# Nanobody substitutions against a putative pterin-4-alpha-carbinolamine dehydratase

Target, a bacterial putative pterin-4-alpha-carbinolamine dehydratase: MELNQKKCVPCEGGVPKLTAEEIAVLAPKVAAWRVVDHRRLQRRFEFENFVAALAFVNRMADLAEREGHHPDFSVQYSLVDVTIWTHAIGGLSENDFILAAKIDQL

Starting nanobody, numbered sequentially along the chain: QVQLQESGGGLVQAGGSLRLSCAASGSVPIFYNMTWYRQAPGKQREWVATMLALGTPLYASSVEGRFTLSRDNAKNTVYLQMNSLKPEDTAVYYCNLRDMNDEYWGQGTQVTVSS

Backbone model:
């Protein structure tokens, strides 16, 4: 099953933290995202204008609500910077990669 | 407390197959990653494969295509099917379970691949 077809699970259940080896195998599946310090996934999205950027943010927000897993993001006019991580473990879990793969399909 | 029991190791000729099992018992957490490591004499322990909590199997490049993970959730057991075995696969194979806070290890099972 592809990552973008999986469902995130609530972090309240105690999700396991990924190792560096596991991250190295998962990272190519979301190749547009940069793995930072084995702790965060980051990607910048560029749009034609401010309205297009906000439309993307709204689609991303809807997805995050359905998954129960939420990214950090910032908007600078037509640019959206997105950061995904699992706060409860201070690092990356399988949920972070699932969410990244789904964001790639928006 | 979680206890891990490996089984299925043994002696096999190159090109042969073995199936390892790792059964978890005790206070097994709802979400856990189950990992196989191996260590040959005089070498550092190396990662082989992980069954992630949500069902994604991951493999080291040295074993991808030859080794296959599967899981029986009802028994809290992960299986490592090892095909096309090579002498360089000879090692003690250790099962590892990680949850949010803790990590548990089995005692290991010997796999020996003769040329």
């Amino acid at each position: 099953m592809e990552l973008n077809q999986k469902k995130c699970v609530p972090c309240e259940g105690g999700v396991p933290k990924l190792t560096a080896e596991e991250i190295a195998v998962l990272a190519p599946k979301v190749a547009a995202w940069r793995v930072v310090d084995h702790r965060r996934l980051q990607r910048r999205f560029e749009f034609e204008n401010f309205v297009a950027a906000l439309a993307f943010v709204n689609r991303m927000a809807d997805l995050a609500e359905r998954e129960g897993h939420h990214p950090d993001f910032s908007v600078q006019y037509s640019l959206v910077d997105v950061t995904i991580w699992t706060h409860a473990i201070g690092g990356l879990s399988e949920n972070d990669f699932i969410l990244a793969a789904k964001i790639d399909q928006l | 407390q979680v206890q891990l029991q490996e089984s299925g190791g043994g002696l096999v000729q190159a090109g042969g197959s073995l199936r390892l099992s790792c059964a978890a018992s005790g206070s097994v957490p709802i979400f856990y990653n189950m990992t196989w490591y191996r260590q040959a004499p005089g070498k550092q322990r190396e990662w082989v494969a992980t069954m992630l909590a949500l069902g994604t199997p991951l493999y080291a490049s040295s074993v991808e295509g030859r080794f296959t993970l599967s899981r029986d959730n009802a028994k809290n057991t992960v299986y490592l099917q090892m095909n096309s075995l090579k002498p360089e696969d000879t090692a003690v194979y250790y099962c590892n379970l990680r949850d949010m806070n803790d990590e548990y290890w089995g005692q290991g099972t010997q796999v020996t691949v003769s040329s």

Every structure and binding outcome described here was predicted by computation, not measured.

## CDR1 and CDR2

Round 1 made F31V+T50Y in the binder. F31 in CDR1 lay against target V9 and G13, while T50 in CDR2 hydrogen-bonded to target E22. The pair was expected to hurt binding badly. The variant could not be placed reliably on the target, possibly because tyrosine was too large to stand in for threonine beside E22.

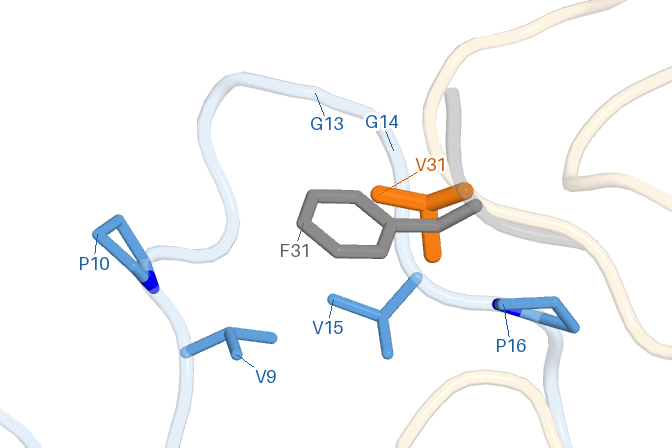
F31V near target V9 and G13, with the old side chain in gray, the new one in orange and target residues in blue. Dashes in these pictures mark polar contacts in a single prediction; some don't hold up in repeat predictions, and the text doesn't count them.

Round 2 tried G55A+L58Y in CDR2. G55 grazed target K6 and E94, and L58 rested on the target's helical residues E22, V25 and L26. The prediction was far worse than for the start. No trustworthy complex emerged; either the added methyl group or the larger ring may have crowded the interface.

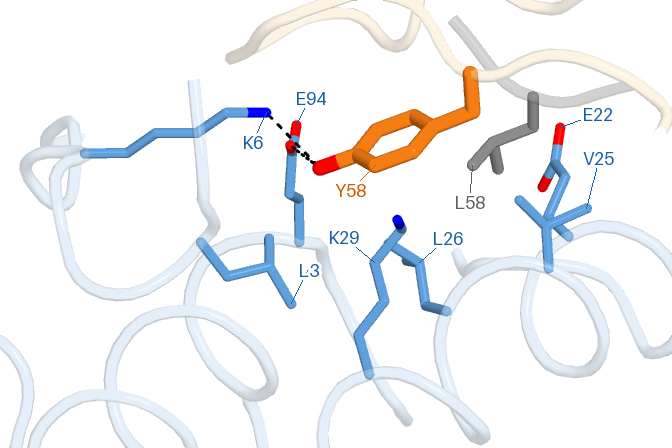
L58Y beside target E22, V25 and L26.

In round 3, T50H+A53Y+L54R replaced three CDR2 residues. T50 bonded to target E22, A53 touched target P16, and L54 lay on target V9 and E94, also bonding to E94 through its backbone. Together they were expected to hurt greatly. The binding mode became uncertain, perhaps because all three side chains grew at once.

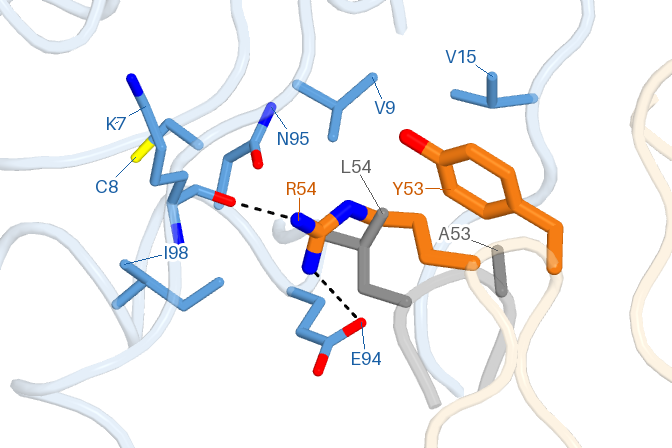
L54R and A53Y near target K7, V9 and E94.

Round 4 combined Y32L+T50K+L54V, changing a CDR1 residue that brushed target P16 along with the same T50 and L54. A large loss was predicted, again without a dependable placement. Lysine might have seemed a natural partner for target E22, but every round that replaced T50 went poorly, suggesting a need for its short hydroxyl side chain. It was never changed alone, however.

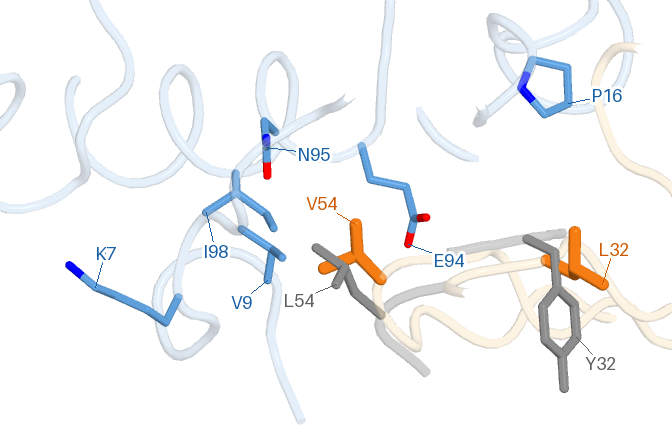
L54V and Y32L near target V9, P16 and E94.

## CDR3 and its neighbours

R98Y+M100D, in round 5, altered CDR3. R98 formed a salt bridge with target E22, and M100 reached target G14, A88 and I89. This was expected to hurt severely. Neither new residue kept a consistent contact, the binder shifted, and its F31 and N33 left target V9, G13 and P16. Losing the charge pair may have removed an anchor.

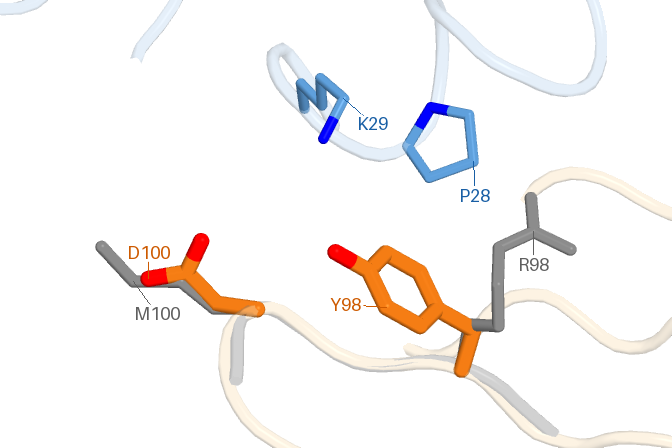
M100D and R98Y with target P28 and K29, the old binder overlaid on the new pose.

Round 6 tested F31Q+R98H, exchanging the ring on target V9 and G13 and the arginine paired with target E22. Predicted binding fell far below the start, and the complex was too uncertain to interpret. Histidine, shorter and mostly uncharged, was probably a poor replacement in a salt bridge.

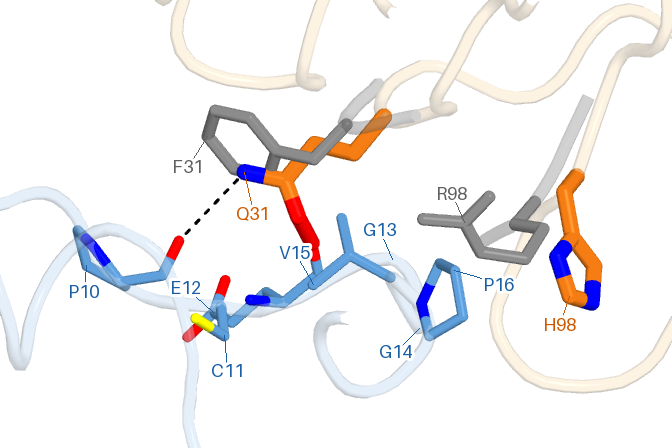
F31Q and R98H near the target loop from P10 to P16.

Round 7 introduced A53T+D99T. A53 in CDR2 sat against target P16, which D99 in CDR3 only skimmed. The pair was expected to help, and it became the best design so far. T53 lightly touched target P16 and E94, while T99 stayed at the edge of P16. These faint contacts did not explain the gain.

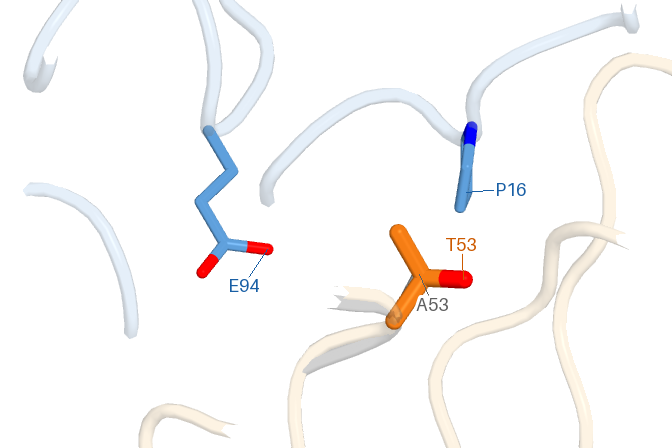
A53T between target P16 and E94.

## CDR2 and the residues around it

Building on that design, round 8 made L58Q+T99F. L58 covered target E22, V25 and L26, and T99 was marginal to target P16. The substitutions were expected to hurt considerably. Q58 bonded to the backbone of target E22 but gave up L26, and F99 reached target G14. Binder W47, L52 and L54 lost contacts with target E22, L18 and K6, respectively. A new polar bond apparently did not make up for weaker hydrophobic packing.

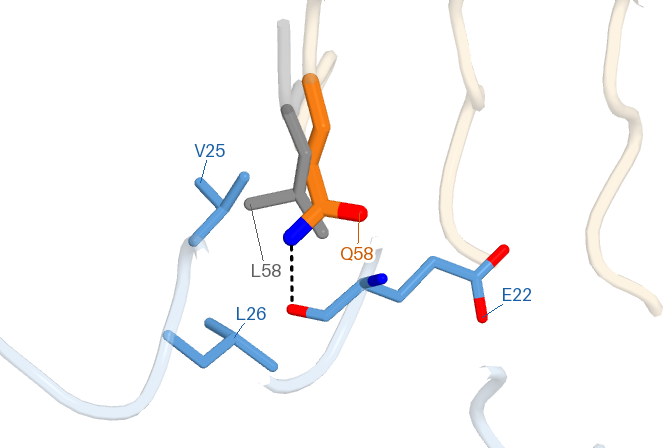
L58Q against target E22, V25 and L26.

Round 9 paired L52V+T99Y. L52 spanned target L18 and E94, while T99 hardly met target P16. This was expected to hurt. Y99 bonded to the backbone of target G13, and binder M100 gained backbone bonds to target V15 and K17. However, V52 fell short of target L18, binder F31 left target G14 and V15, and binder L54 lost its bond to target K6. Those losses may have outweighed the additions.

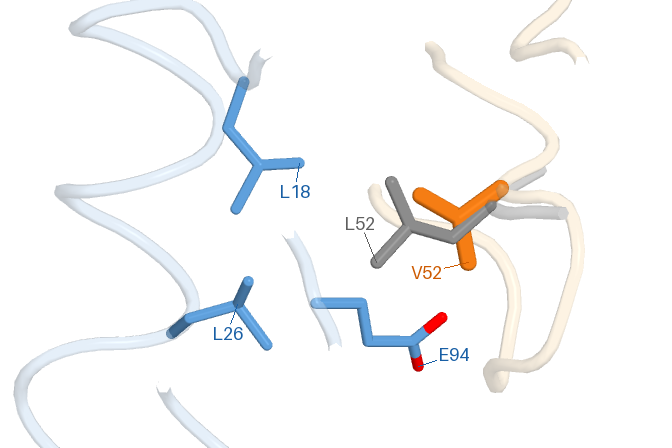
L52V with target L18, L26 and E94.

T56M+L58F+Y59L followed in round 10, all in CDR2. T56 hydrogen-bonded to target E94, L58 lay on the E22–L26 helix, and Y59 grazed target V25. The model put the variant far behind the best design so far. M56 touched target L3, K6 and E94 but lacked the hydrogen bond, and L59 had no lasting contact. F58 kept target V25 and L26, yet both it and binder W47 lost target E22. The extra hydrophobic bulk seemed a poor trade for contacts with the two glutamates.

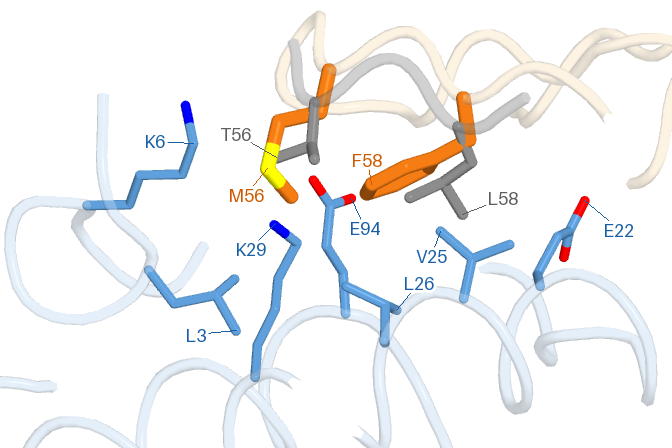
L58F and T56M near target L3, K6, V25, L26 and E94.

Round 11 made T35N+T99I at two peripheral positions, T35 in CDR1 near target E22 and T99 near target P16. It was expected to hurt. Both contacts stayed faint, and binder T53 even gained a backbone bond to target E94, so the contacts offered no explanation.

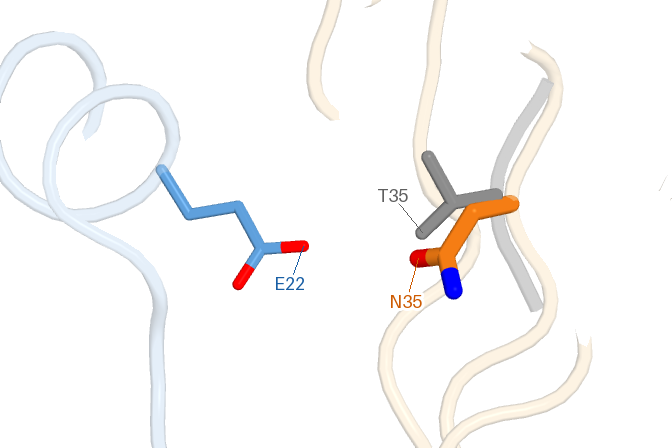
T35N near target E22.

## Around target P16, E22 and E94

In round 12, N33D+Y59F+R98K changed the CDR1 residue resting on target P16, the one grazing target V25, and the salt-bridge partner of target E22. A steep drop in binding was predicted, with no credible arrangement of the complex. Lysine kept the positive charge, so arginine's reach and shape may have mattered, or D33 may have been repelled by the acidic E22.

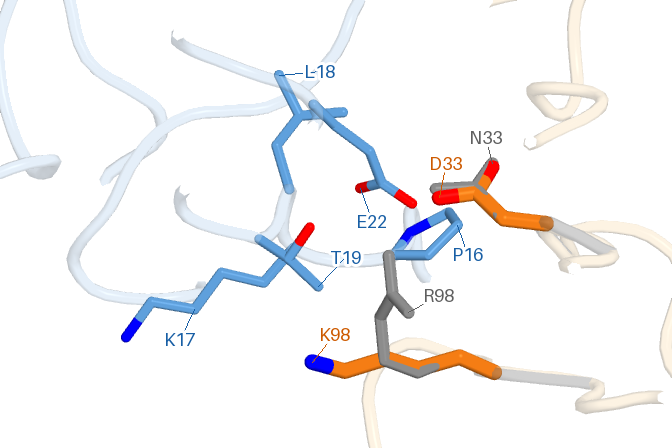
N33D and R98K near target P16, K17 and E22, the variant overlaid on the earlier design's pose.

Round 13 tried L52E+G55I, where L52 bridged target L18 and E94 and G55 lay just within reach of target K6 and E94. These were expected to hurt heavily, and the binder's position could not be settled. Glutamate would have put a negative charge between a leucine and another glutamate, and isoleucine may have strained a turn suited to glycine.

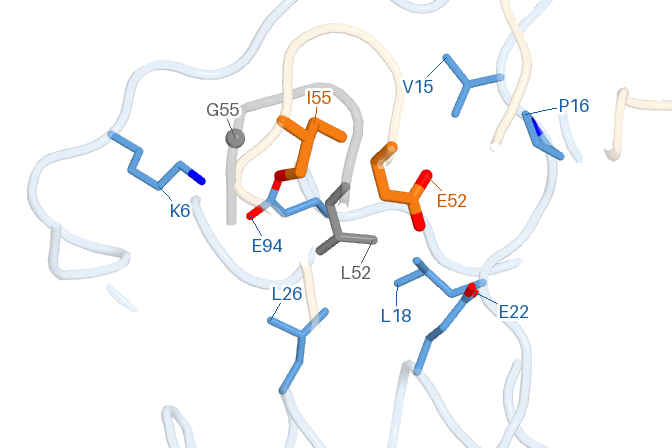
L52E and G55I near target K6, L18 and E94.

Round 14 made T35S+L54A. T35 skimmed target E22, while L54 touched target V9 and E94 and made backbone bonds to target K6 and E94. The pair was expected to help and was carried forward. S35 remained peripheral, and A54 kept only its E94 contacts. Binder T53 and G55 gained backbone bonds to target E94 and K6, respectively, and binder F31 reached target P10. The smaller side chains may have let the CDR2 backbone settle more favorably.

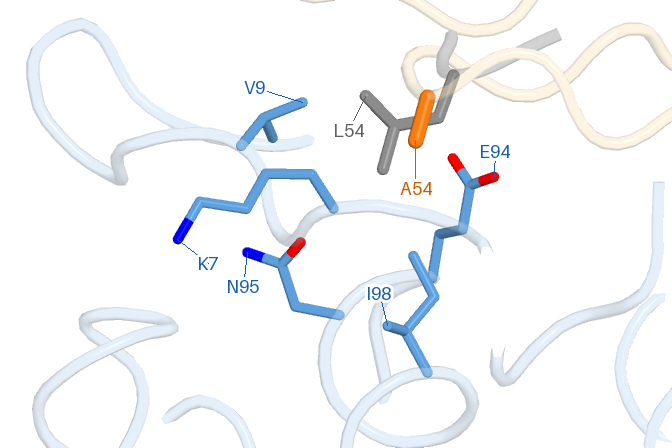
L54A near target K7, V9 and E94.

Y32M+T53Y came in round 15. Y32 brushed target P16, and T53 touched target V9 and bonded through its backbone to target E94. Predicted binding was weaker than for the best design so far. M32 stayed marginal, whereas Y53 added contacts with target V15 and P16 and hydrogen bonds to target S93 and N95. Binder G55 lost its bond to target K6, hinting that the ring gained its contacts by displacing the loop.

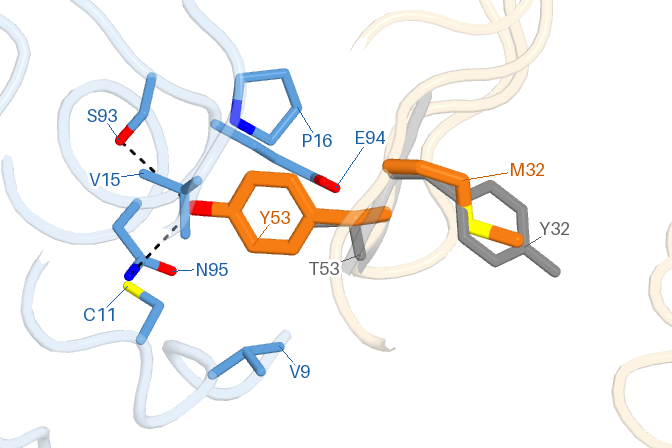
T53Y and Y32M near target V9, P16, S93, E94 and N95.

Round 16 tested A54R+L58N, with A54 lying against and bonded to target E94, and L58 on target E22, V25 and L26. This was expected to hurt substantially. R54 reached target K7 and V9, but N58 retained only target V25. Binder T56 gained a bond to target K6, while the backbone bonds from G55 to K6 and T56 to E94 disappeared. As in other rounds that replaced L58, a poorer fit on the helix was a plausible cause.

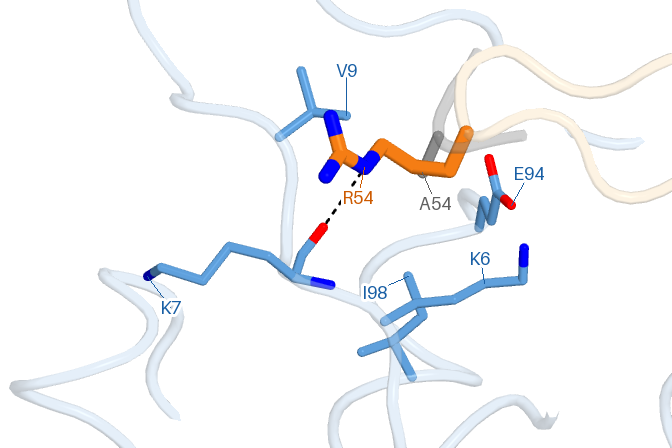
A54R near target K6, K7, V9 and E94.

Round 17 made Y32L+R98D. Y32 only edged target P16, but R98 now touched target T19 and bonded to the backbone of target K17, besides pairing with E22. The predicted cost was large. L32 stayed peripheral, and D98 merely grazed target P16 and K17. Reversing the charge and losing the salt bridge probably did most of the damage.

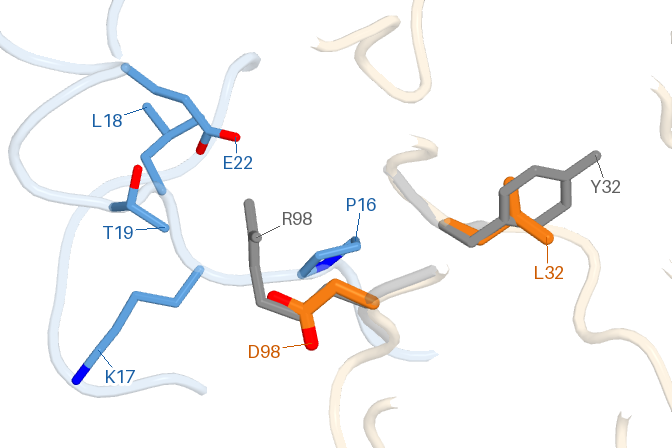
R98D and Y32L near target P16, K17, T19 and E22.

## The target's V9–P16 loop

Round 18 combined F31I+Y59G+M100E. F31 covered target V9, P10, G14 and V15, Y59 skimmed target V25, and M100 touched target G14, A88 and I89. The trio was expected to help and became the best design so far. I31 kept only V15, G59 remained marginal, and E100 kept G14 and I89. The contacts shrank, so they did not account for the gain, and no single substitution could be credited.

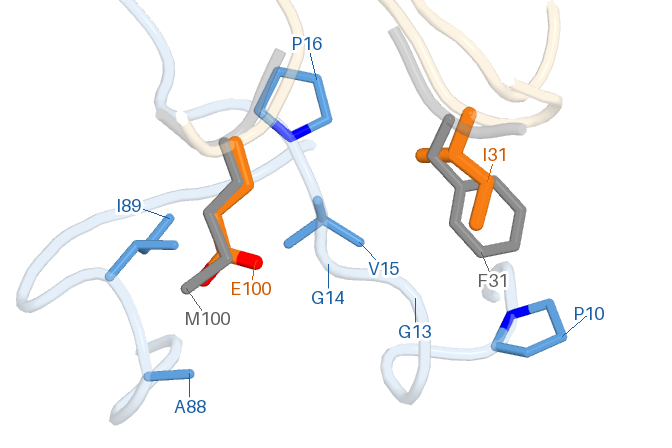
F31I and M100E near target G14, V15, A88 and I89.

Round 19 made N33R+S35F+E100D. N33 rested on target P16, S35 was at the fringe of target E22, and E100 touched target G14 and I89. The set was expected to hurt sharply. R33 formed a salt bridge with target E22, F35 stayed peripheral, and D100 bonded to the backbone of target G14 but lost I89. Despite small gains elsewhere in CDR2, binder T50, L52 and G55 lost their links to target E22, L18 and K6, respectively. The new arginine may have disrupted the existing arrangement around E22.

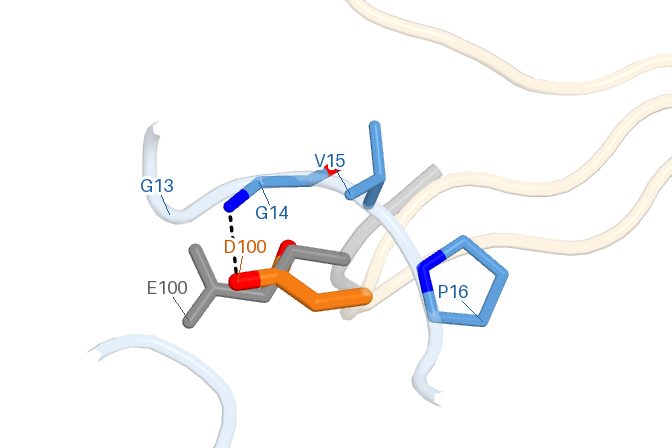
E100D beside target G13, G14 and V15, the old binder overlaid on the new pose.

## The resulting design

The best design overall came from round 18 and carried F31I+T35S+A53T+L54A+Y59G+D99T+M100E. It was predicted to bind far better than the start, with a confidently modelled interface.

Final sequence: QVQLQESGGGLVQAGGSLRLSCAASGSVPIIYNMSWYRQAPGKQREWVATMLTAGTPLGASSVEGRFTLSRDNAKNTVYLQMNSLKPEDTAVYYCNLRTENDEYWGQGTQVTVSS

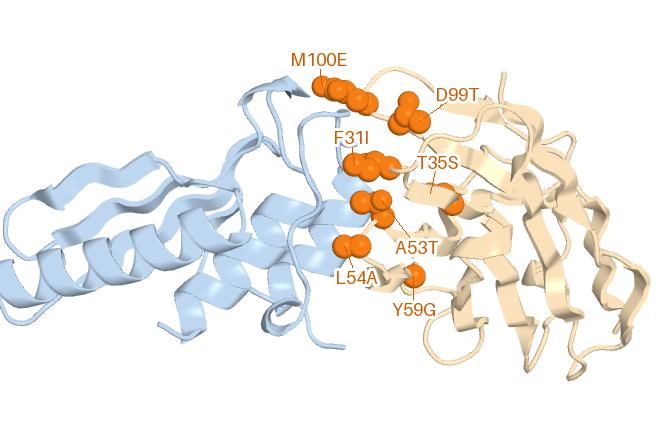
The whole final complex, with the target in pale blue, the binder in pale orange and side chains that differ from the start as orange spheres.

## What this target wants

The predictions favored a binder built around two target glutamates. Target E22 took a salt bridge from R98 and a hydrogen bond from the short hydroxyl side chain of T50. Target E94 and nearby K6 were held largely by the backbone of binder residues 53–56, where small side chains were favored: threonine, alanine, glycine and a hydrogen-bonding threonine.

Hydrophobic packing supported these bonds, with binder L52 on target L18, and binder L58 and framework W47 on the helix bearing E22 and V25. At the edge, binder I31, N33 and E100 met target V15, P16 and G14/I89, respectively. Positions 31 and 100 accepted some change, although both rounds with the shorter D100 fared poorly.

The predictions argued against replacing T50, L52, L58 or R98, putting bulky residues at 53–56, or placing large hydrophobic ones at 99. Because substitutions always came in groups, these preferences remained inferences. Extra contacts generally did not pay when they came with the loss of established ones.